Changes to an antibody Fv against general stress protein CsbD from Emticicia

Target sequence: MNREQLKEEWKVQKSKLLKKFSVLTEDDLFFREGHKDEMLERLQLILGKNKEELIMVFDAINQKQAKA

Starting heavy and light chains, each numbered sequentially: VH: EVQLVESGGGLVQPGGSLRLSCSASGFTFNIHSMHWVRQVPGKGLVWISFTNGRGNTTAYADSVRGRFIISRDNAKNTLYLEMNNLRGEDTAVYYCARDLWGGLDWGQGTLVTVSS VL: DIQLTQSPDSLAVSLGERATINCKSSQSLFRPFLLSDQLNWYQQRPGQPPRLLIHWASTRASGVPDRFSGSGFGTDFTLTITSLQAEDVAIYYCQQDYSLPFTFGQGTKLEIK

Structure prediction before any mutation:
Amino acid sequence: MNREQLKEEWKVQKSKLLKKFSVLTEDDLFFREGHKDEMLERLQLILGKNKEELIMVFDAINQKQAKA
Amino acid sequence: EVQLVESGGGLVQPGGSLRLSCSASGFTFNIHSMHWVRQVPGKGLVWISFTNGRGNTTAYADSVRGRFIISRDNAKNTLYLEMNNLRGEDTAVYYCARDLWGGLDWGQGTLVTVSS
Amino acid sequence: DIQLTQSPDSLAVSLGERATINCKSSQSLFRPFLLSDQLNWYQQRPGQPPRLLIHWASTRASGVPDRFSGSGFGTDFTLTITSLQAEDVAIYYCQQDYSLPFTFGQGTKLEIK
Repeated sequence: MNREQLKEEWKVQKSKLLKKFSVLTEDDLFFREGHKDEMLERLQLILGKNKEELIMVFDAINQKQAKA
Repeated sequence: EVQLVESGGGLVQPGGSLRLSCSASGFTFNIHSMHWVRQVPGKGLVWISFTNGRGNTTAYADSVRGRFIISRDNAKNTLYLEMNNLRGEDTAVYYCARDLWGGLDWGQGTLVTVSS
Repeated sequence: DIQLTQSPDSLAVSLGERATINCKSSQSLFRPFLLSDQLNWYQQRPGQPPRLLIHWASTRASGVPDRFSGSGFGTDFTLTITSLQAEDVAIYYCQQDYSLPFTFGQGTKLEIK
């Protein structure tokens, strides 16, 4: 998977997060290349979730894209 | 500055018990999962235990399950490892590790020697 | 459990030259929600704790010189050290944080030839 494919996949995930959580803004989901970990830590604080709970959120969002 | 400082290591006889502590500072402790990883001197790294940020989910390597208890006190920013029924094979440097979304951030380690 | 196998177990490389260390995983480490492989590299100098070099296969940790680089995906990963320096003498470990239990490669000892 190349860099452009990864950017497109993130756009889809970002859209789903913004729809699911009204408290989130575009700025909350912004990260510089190589700094996604900082954004994920910020999401934990905003959503009041530990890492494992946040992983469950992402897994649920991505299940719509996975094969049945 | 992020700091993880382990303490409580030492010499203990087989069958004995020891409690390790890890003092954390410089980050929001209660949202980070924490791990213990050990290293027998001259050998590789072996993960042994995990607890989530709330402290209500734990996991253990098979080699320590039932003998070691991981816990945390989020009010004191401290991670613990209670080690019971210690064996010679438990002799190692024990590292406290902060779970990053990408990789682990390590303390300096504390040596536990189990010998008669 | 996910097995990580490093190759070689040890290598000797001349100062200023390139060192290449491989890590192979028993299963894919790609995590869809991260859009990244959960494979990390650590350096452990004698008498020191491990130091994170590379996370998510190819992202350098803060303060790590750019002569260290990571590459690969899925099951096959590579750590490359260019312009080898004397301070690079260490044991290098790959590690997966894809699932518990976290596991490490057996380590690769790097020496100056």

The structures here are computed rather than measured, and every effect on binding is a prediction drawn from how the modelled interface was rated.

Step 1. Changing heavy glycine 53 to serine is predicted to boost binding. This CDR-H2 position only grazes target Asn50, before and after. The differences lie elsewhere: heavy Leu100 gains a backbone hydrogen bond to target Lys51, heavy Asp99 stops resting against that lysine, and heavy His32 loses its hydrogen bond to target Glu41. Serine may restrain the loop without needing much room, though the contacts give no clear explanation. This design becomes the current lead.

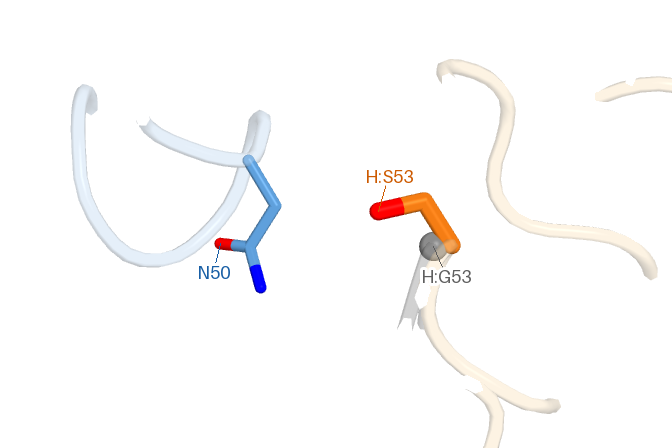
Heavy glycine 53 to serine beside target Asn50, with the old side chain in gray, the new one in orange and the target's residues in blue. These views use one predicted model apiece and draw its polar contacts as dashes; the description keeps to bonds found in a majority of the models.

Step 2. With light leucine 34 changed to arginine, the design ranks far worse than the current lead. The leucine, in CDR-L1, makes a backbone hydrogen bond to target Lys36, whereas the arginine lies against target Ile55. Its neighbours shift too. Light Phe33 leaves target Phe58 for Asp59 and Asn62, and light Leu35 trades target Trp10 for Gln13. A long, charged side chain seems to pull the loop away from these aromatic residues, and the leucine stays.

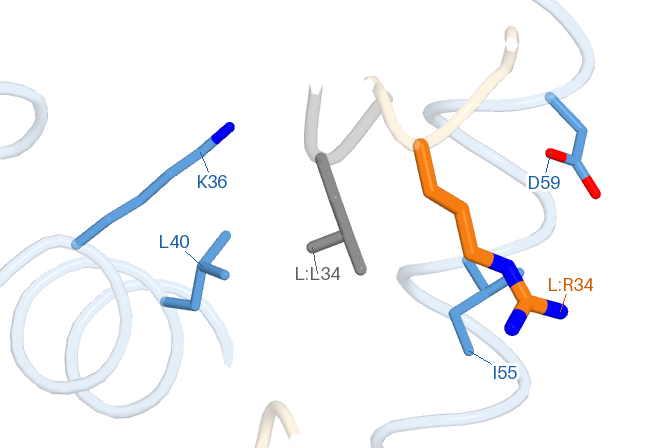
Light leucine 34 to arginine, with target Lys36, Leu40, Ile55 and Asp59.

Step 3. Heavy serine 33 to leucine, together with heavy aspartate 99 to glycine, is predicted to weaken binding severely. In the current lead, the CDR-H1 serine hydrogen bonds to target Glu52 and the CDR-H3 aspartate forms a salt bridge with target Lys51. Neither new side chain could make the same interaction, but the complex is too uncertain to show where they sit. Added bulk, lost charge or a looser CDR-H3 could each be responsible, and both changes are dropped.

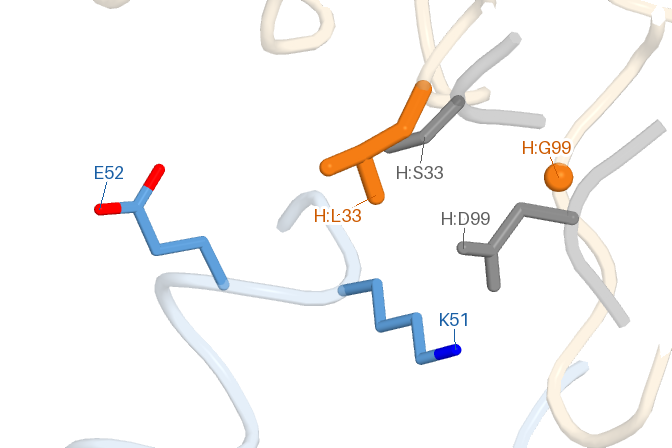
Heavy serine 33 to leucine and heavy aspartate 99 to glycine, with target Lys51 and Glu52.

Step 4. Changing heavy arginine 54 to glutamine and heavy tryptophan 101 to asparagine gives what is expected to be a much weaker binder. The arginine pairs with target Glu53. The tryptophan, in CDR-H3, nestles among target Asp37, Leu40, Gln44, Lys51, Leu54 and Ile55, and hydrogen bonds to Gln44. The altered Fv cannot be placed reliably. A small polar asparagine could hardly fill that largely greasy site, so I suspect the loss of the tryptophan, although this step does not separate the changes. Neither is kept.

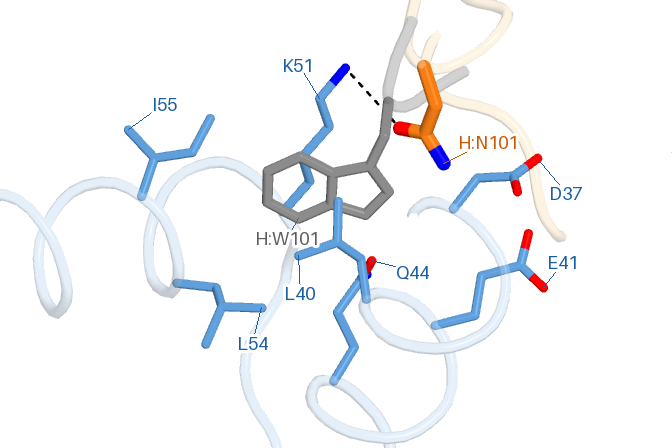
Heavy tryptophan 101 to asparagine, with target Asp37, Leu40, Glu41, Gln44, Lys51, Leu54 and Ile55.

Step 5. Light tryptophan 56 to aspartate ranks worse. The CDR-L2 tryptophan covers target Lys36, Asp37 and Leu40, while the aspartate makes no lasting contact. The likely cost is the broad ring that shields the leucine and the lysine's aliphatic stem, and a negative charge near target Asp37 may add to it. The current lead stands.

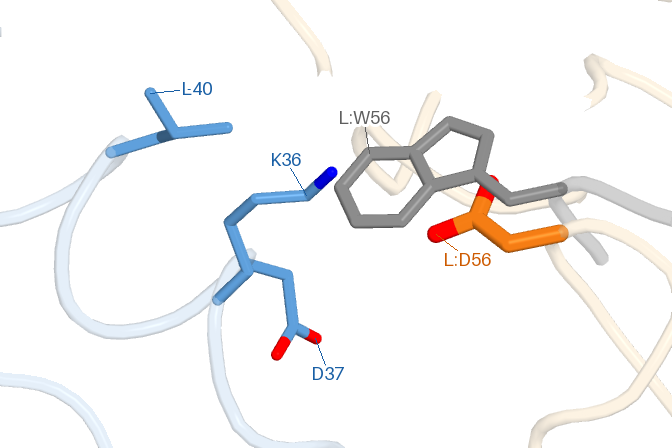
Light tryptophan 56 to aspartate, with target Lys36, Asp37 and Leu40.

Step 6. Heavy asparagine 52 to glycine is predicted to diminish binding. The asparagine only brushes target Asn50 and Glu52, and the glycine keeps no consistent contact. So small a loss hardly explains the result. Perhaps the asparagine helps hold CDR-H2 in shape, and it is retained.

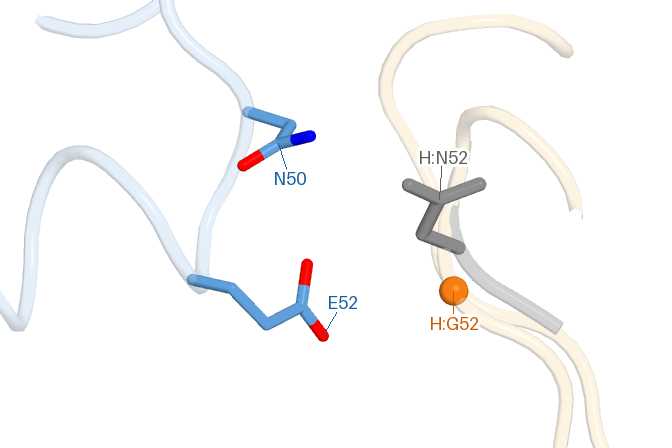
Heavy asparagine 52 to glycine, with target Asn50 and Glu52.

Step 7. Together, heavy arginine 54 to alanine and heavy leucine 100 to isoleucine rank about level with the current lead. The salt bridge to target Glu53 disappears, and the backbone hydrogen bond from heavy 100 to target Lys51 fades to a glancing contact. Heavy Asp99 settles against that lysine again, while heavy Trp101 lies less closely against target Gln44. Unless the changes offset each other, the arginine's salt bridge is worth little. Neither is carried forward.

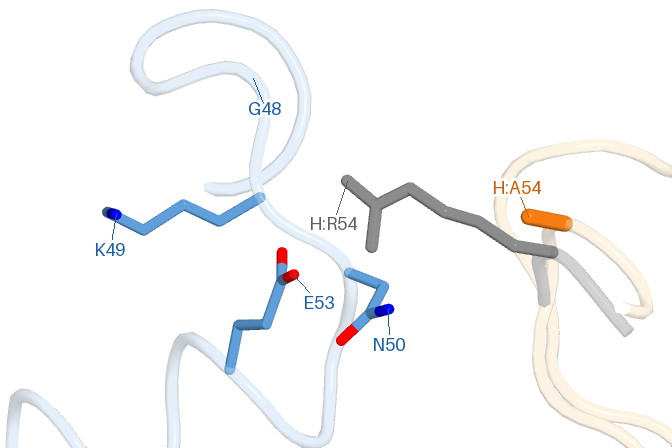
Heavy arginine 54 to alanine, with target Gly48, Lys49, Asn50 and Glu53.

Step 8. Heavy arginine 54 to threonine, with light proline 32 to asparagine, is predicted to be harmless but no real help. The threonine makes no regular contact with the target, and the asparagine preserves the proline's backbone hydrogen bond to target Gln13. Once more the salt bridge to target Glu53 goes without evident cost, which strengthens the case against the tryptophan change in step 4. The current lead is unchanged.

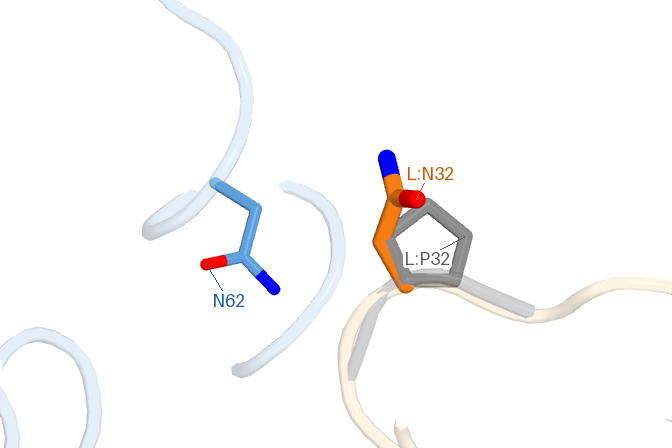
Light proline 32 to asparagine, with target Asn62.

Step 9. Light arginine 31 to aspartate is predicted to be harmful. Neither residue holds a contact with the target, so the effect looks indirect. Light Leu34 loses its backbone hydrogen bond to target Lys36, and light Leu35 comes away from target Glu9 and Trp10. New hydrogen bonds from heavy Ser53, light His55 and light Thr59, to target Asn50, Asp37 and the Gly34 backbone respectively, apparently do not compensate. Reversing the charge may unsettle CDR-L1, and the arginine stays.

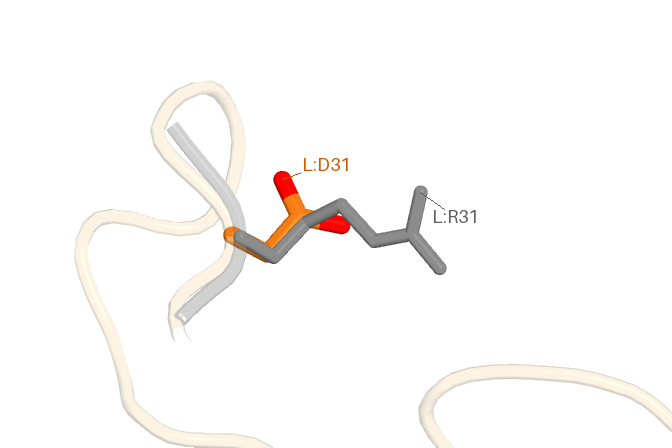
Light arginine 31 to aspartate, with the old binder laid onto the new pose and no target residue near enough to draw.

Step 10. The pairing of heavy serine 33 to glycine with light proline 32 to arginine ranks better. The glycine gives up the hydrogen bond to target Glu52. The arginine exchanges the proline's backbone hydrogen bond to target Gln13 for a salt bridge with target Glu9. That charge pair is an appealing explanation, but the glycine could also be relieving crowding, so neither change can take the credit alone. Both enter the current lead.

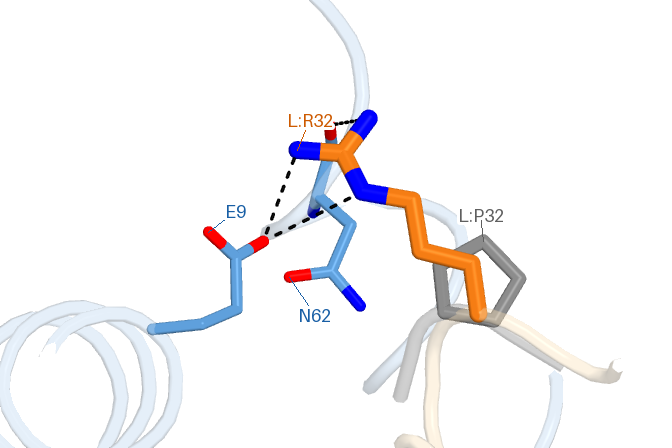
Light proline 32 to arginine, with target Glu9 and Asn62.

Step 11. Light phenylalanine 33 to glycine is predicted to strengthen binding. The ring's contacts with target Ile55 and Phe58 go, and the glycine makes a backbone hydrogen bond to target Gln13. Around it, light Phe30 reaches target Leu6 and light Arg31 now forms a salt bridge with target Asp59. On the debit side, light Trp56 slips off target Asp37, and heavy Asp99 comes close to the like charge of target Glu52. My reading is that a small, flexible residue lets CDR-L1 settle so that its other side chains do more. This design becomes the current lead.

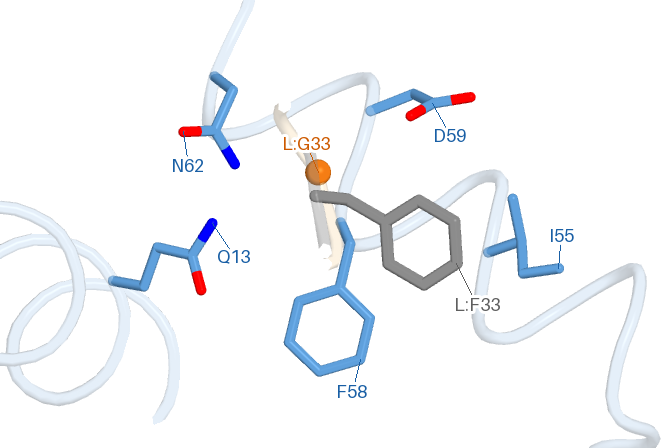
Light phenylalanine 33 to glycine, with target Gln13, Ile55, Phe58, Asp59 and Asn62.

Step 12. Changing heavy serine 53 to valine yields a design expected to be a weaker binder. Valine makes fuller contact with target Asn50, but heavy Ile31 loses its backbone hydrogen bond to target Gln44. The branched side chain may nudge the neighbouring CDR-H1 out of place. Serine ranks above both glycine and valine in their respective comparisons, suggesting a preference for a small polar side chain, and it stays.

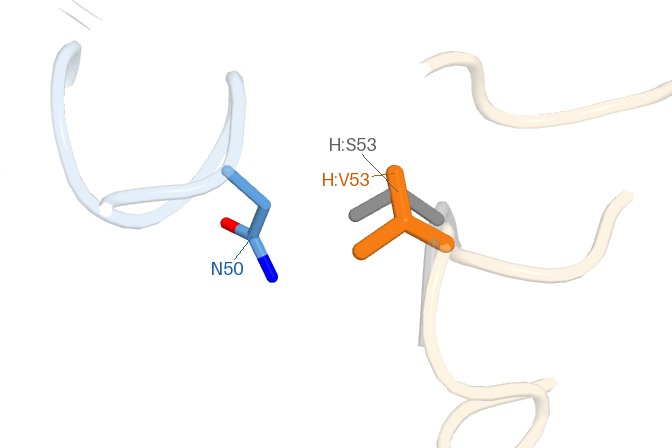
Heavy serine 53 to valine, with target Asn50.

Step 13. Heavy tryptophan 101 to tyrosine, combined with light arginine 32 to asparagine, ranks worse. Tyrosine keeps much of the tryptophan's footprint, including the hydrogen bond to target Gln44, and adds Glu41, but it no longer reaches the hydrophobic Leu54 and Ile55. The asparagine replaces the arginine's salt bridge to target Glu9 and hydrogen bond to Gln65 with a backbone hydrogen bond to Asn62. Either loss could account for the result, and both changes are set aside.

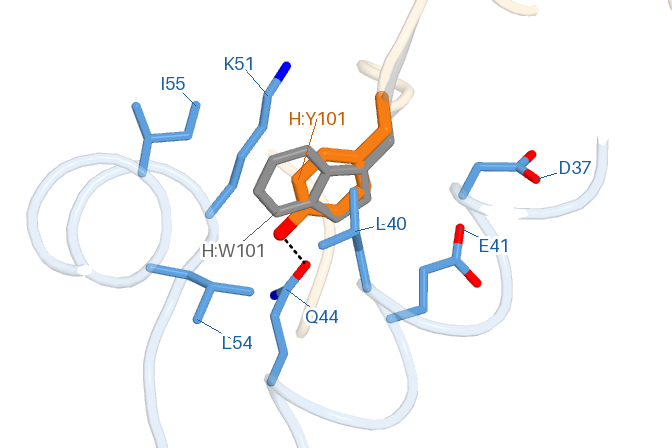
Heavy tryptophan 101 to tyrosine, with target Asp37, Leu40, Glu41, Gln44, Lys51, Leu54 and Ile55.

Step 14. Heavy leucine 100 to glutamate is predicted to weaken binding. The backbone hydrogen bond to target Lys51 survives, and heavy Asp99 even moves clear of target Glu52, so the contacts do not account for the drop. Since isoleucine appears tolerated in step 7, this position may prefer a nonpolar side chain to another acid beside heavy Asp99. The leucine remains.

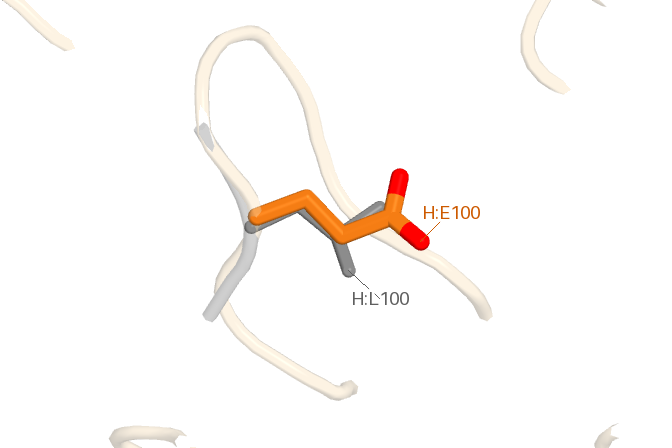
Heavy leucine 100 to glutamate, with no target residue near enough to draw.

Step 15. Light leucine 35 to glutamine ranks far worse. The leucine sits against a target helix, among Leu6, Glu9, Trp10 and Gln13. Glutamine still meets Leu6 and Trp10 and hydrogen bonds to the Leu6 backbone, but it loses Glu9 and Gln13, and light Phe30 comes off target Leu6. Heavy Asp99 again moves away from target Glu52, to no apparent benefit. A polar amide is probably a poor substitute on this hydrophobic patch, and the change is dropped.

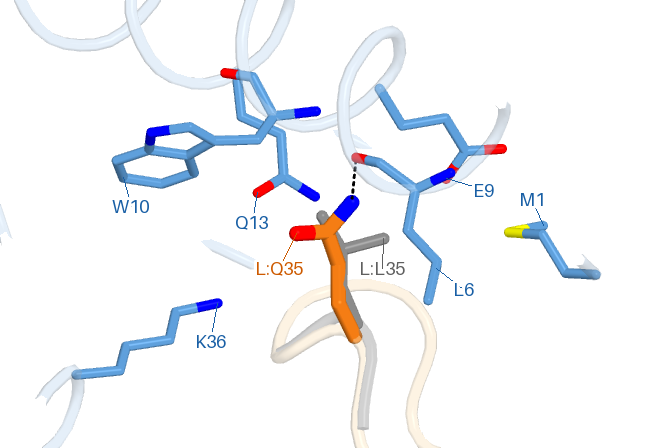
Light leucine 35 to glutamine, with target Met1, Leu6, Glu9, Trp10, Gln13 and Lys36.

The best design overall comes from step 11. It carries heavy glycine 53 to serine, heavy serine 33 to glycine, light proline 32 to arginine and light phenylalanine 33 to glycine. It ranks far better than the start, and its predicted interface is moderately confident.

Final sequences: VH: EVQLVESGGGLVQPGGSLRLSCSASGFTFNIHGMHWVRQVPGKGLVWISFTNSRGNTTAYADSVRGRFIISRDNAKNTLYLEMNNLRGEDTAVYYCARDLWGGLDWGQGTLVTVSS VL: DIQLTQSPDSLAVSLGERATINCKSSQSLFRRGLLSDQLNWYQQRPGQPPRLLIHWASTRASGVPDRFSGSGFGTDFTLTITSLQAEDVAIYYCQQDYSLPFTFGQGTKLEIK

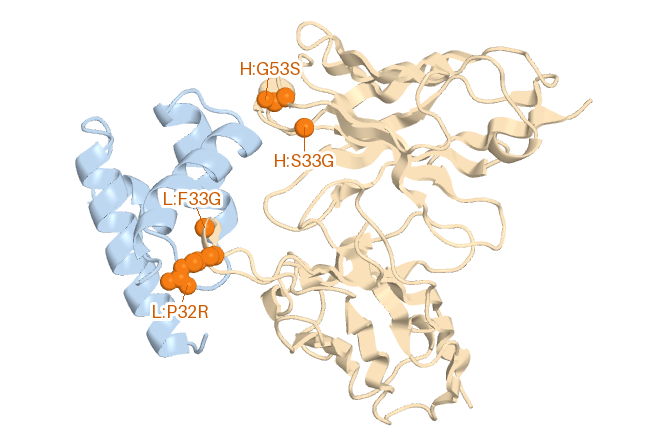
The whole final complex, with the target in pale blue, the binder in pale orange and side chains that differ from the start as orange spheres.

For this target, the predictions favor large or hydrophobic side chains at the main anchors. Light Leu35 covers target Leu6 and Trp10, and light Trp56 lies over target Lys36 and Leu40. Heavy Trp101 reaches target Leu40, Leu54 and Ile55 while hydrogen bonding to Gln44, although it is only ever changed alongside another residue.

Around these, the predictions favor a flexible, positively charged CDR-L1, with glycine at light 33, leucine at light 34, and arginines at light 31 and 32 facing target Asp59 and Glu9. On the heavy chain they favor Asn52, a small polar residue at 53 and a nonpolar one at 100. Light Arg32, heavy Gly33 and heavy Asp99, the partner of target Lys51, also rest on paired changes, while heavy Arg54 looks replaceable despite its salt bridge. The things to avoid are smaller or more polar residues at the anchors, acids at light 31 or heavy 100, arginine at light 34, and changes that gain a local contact while dislodging their neighbours.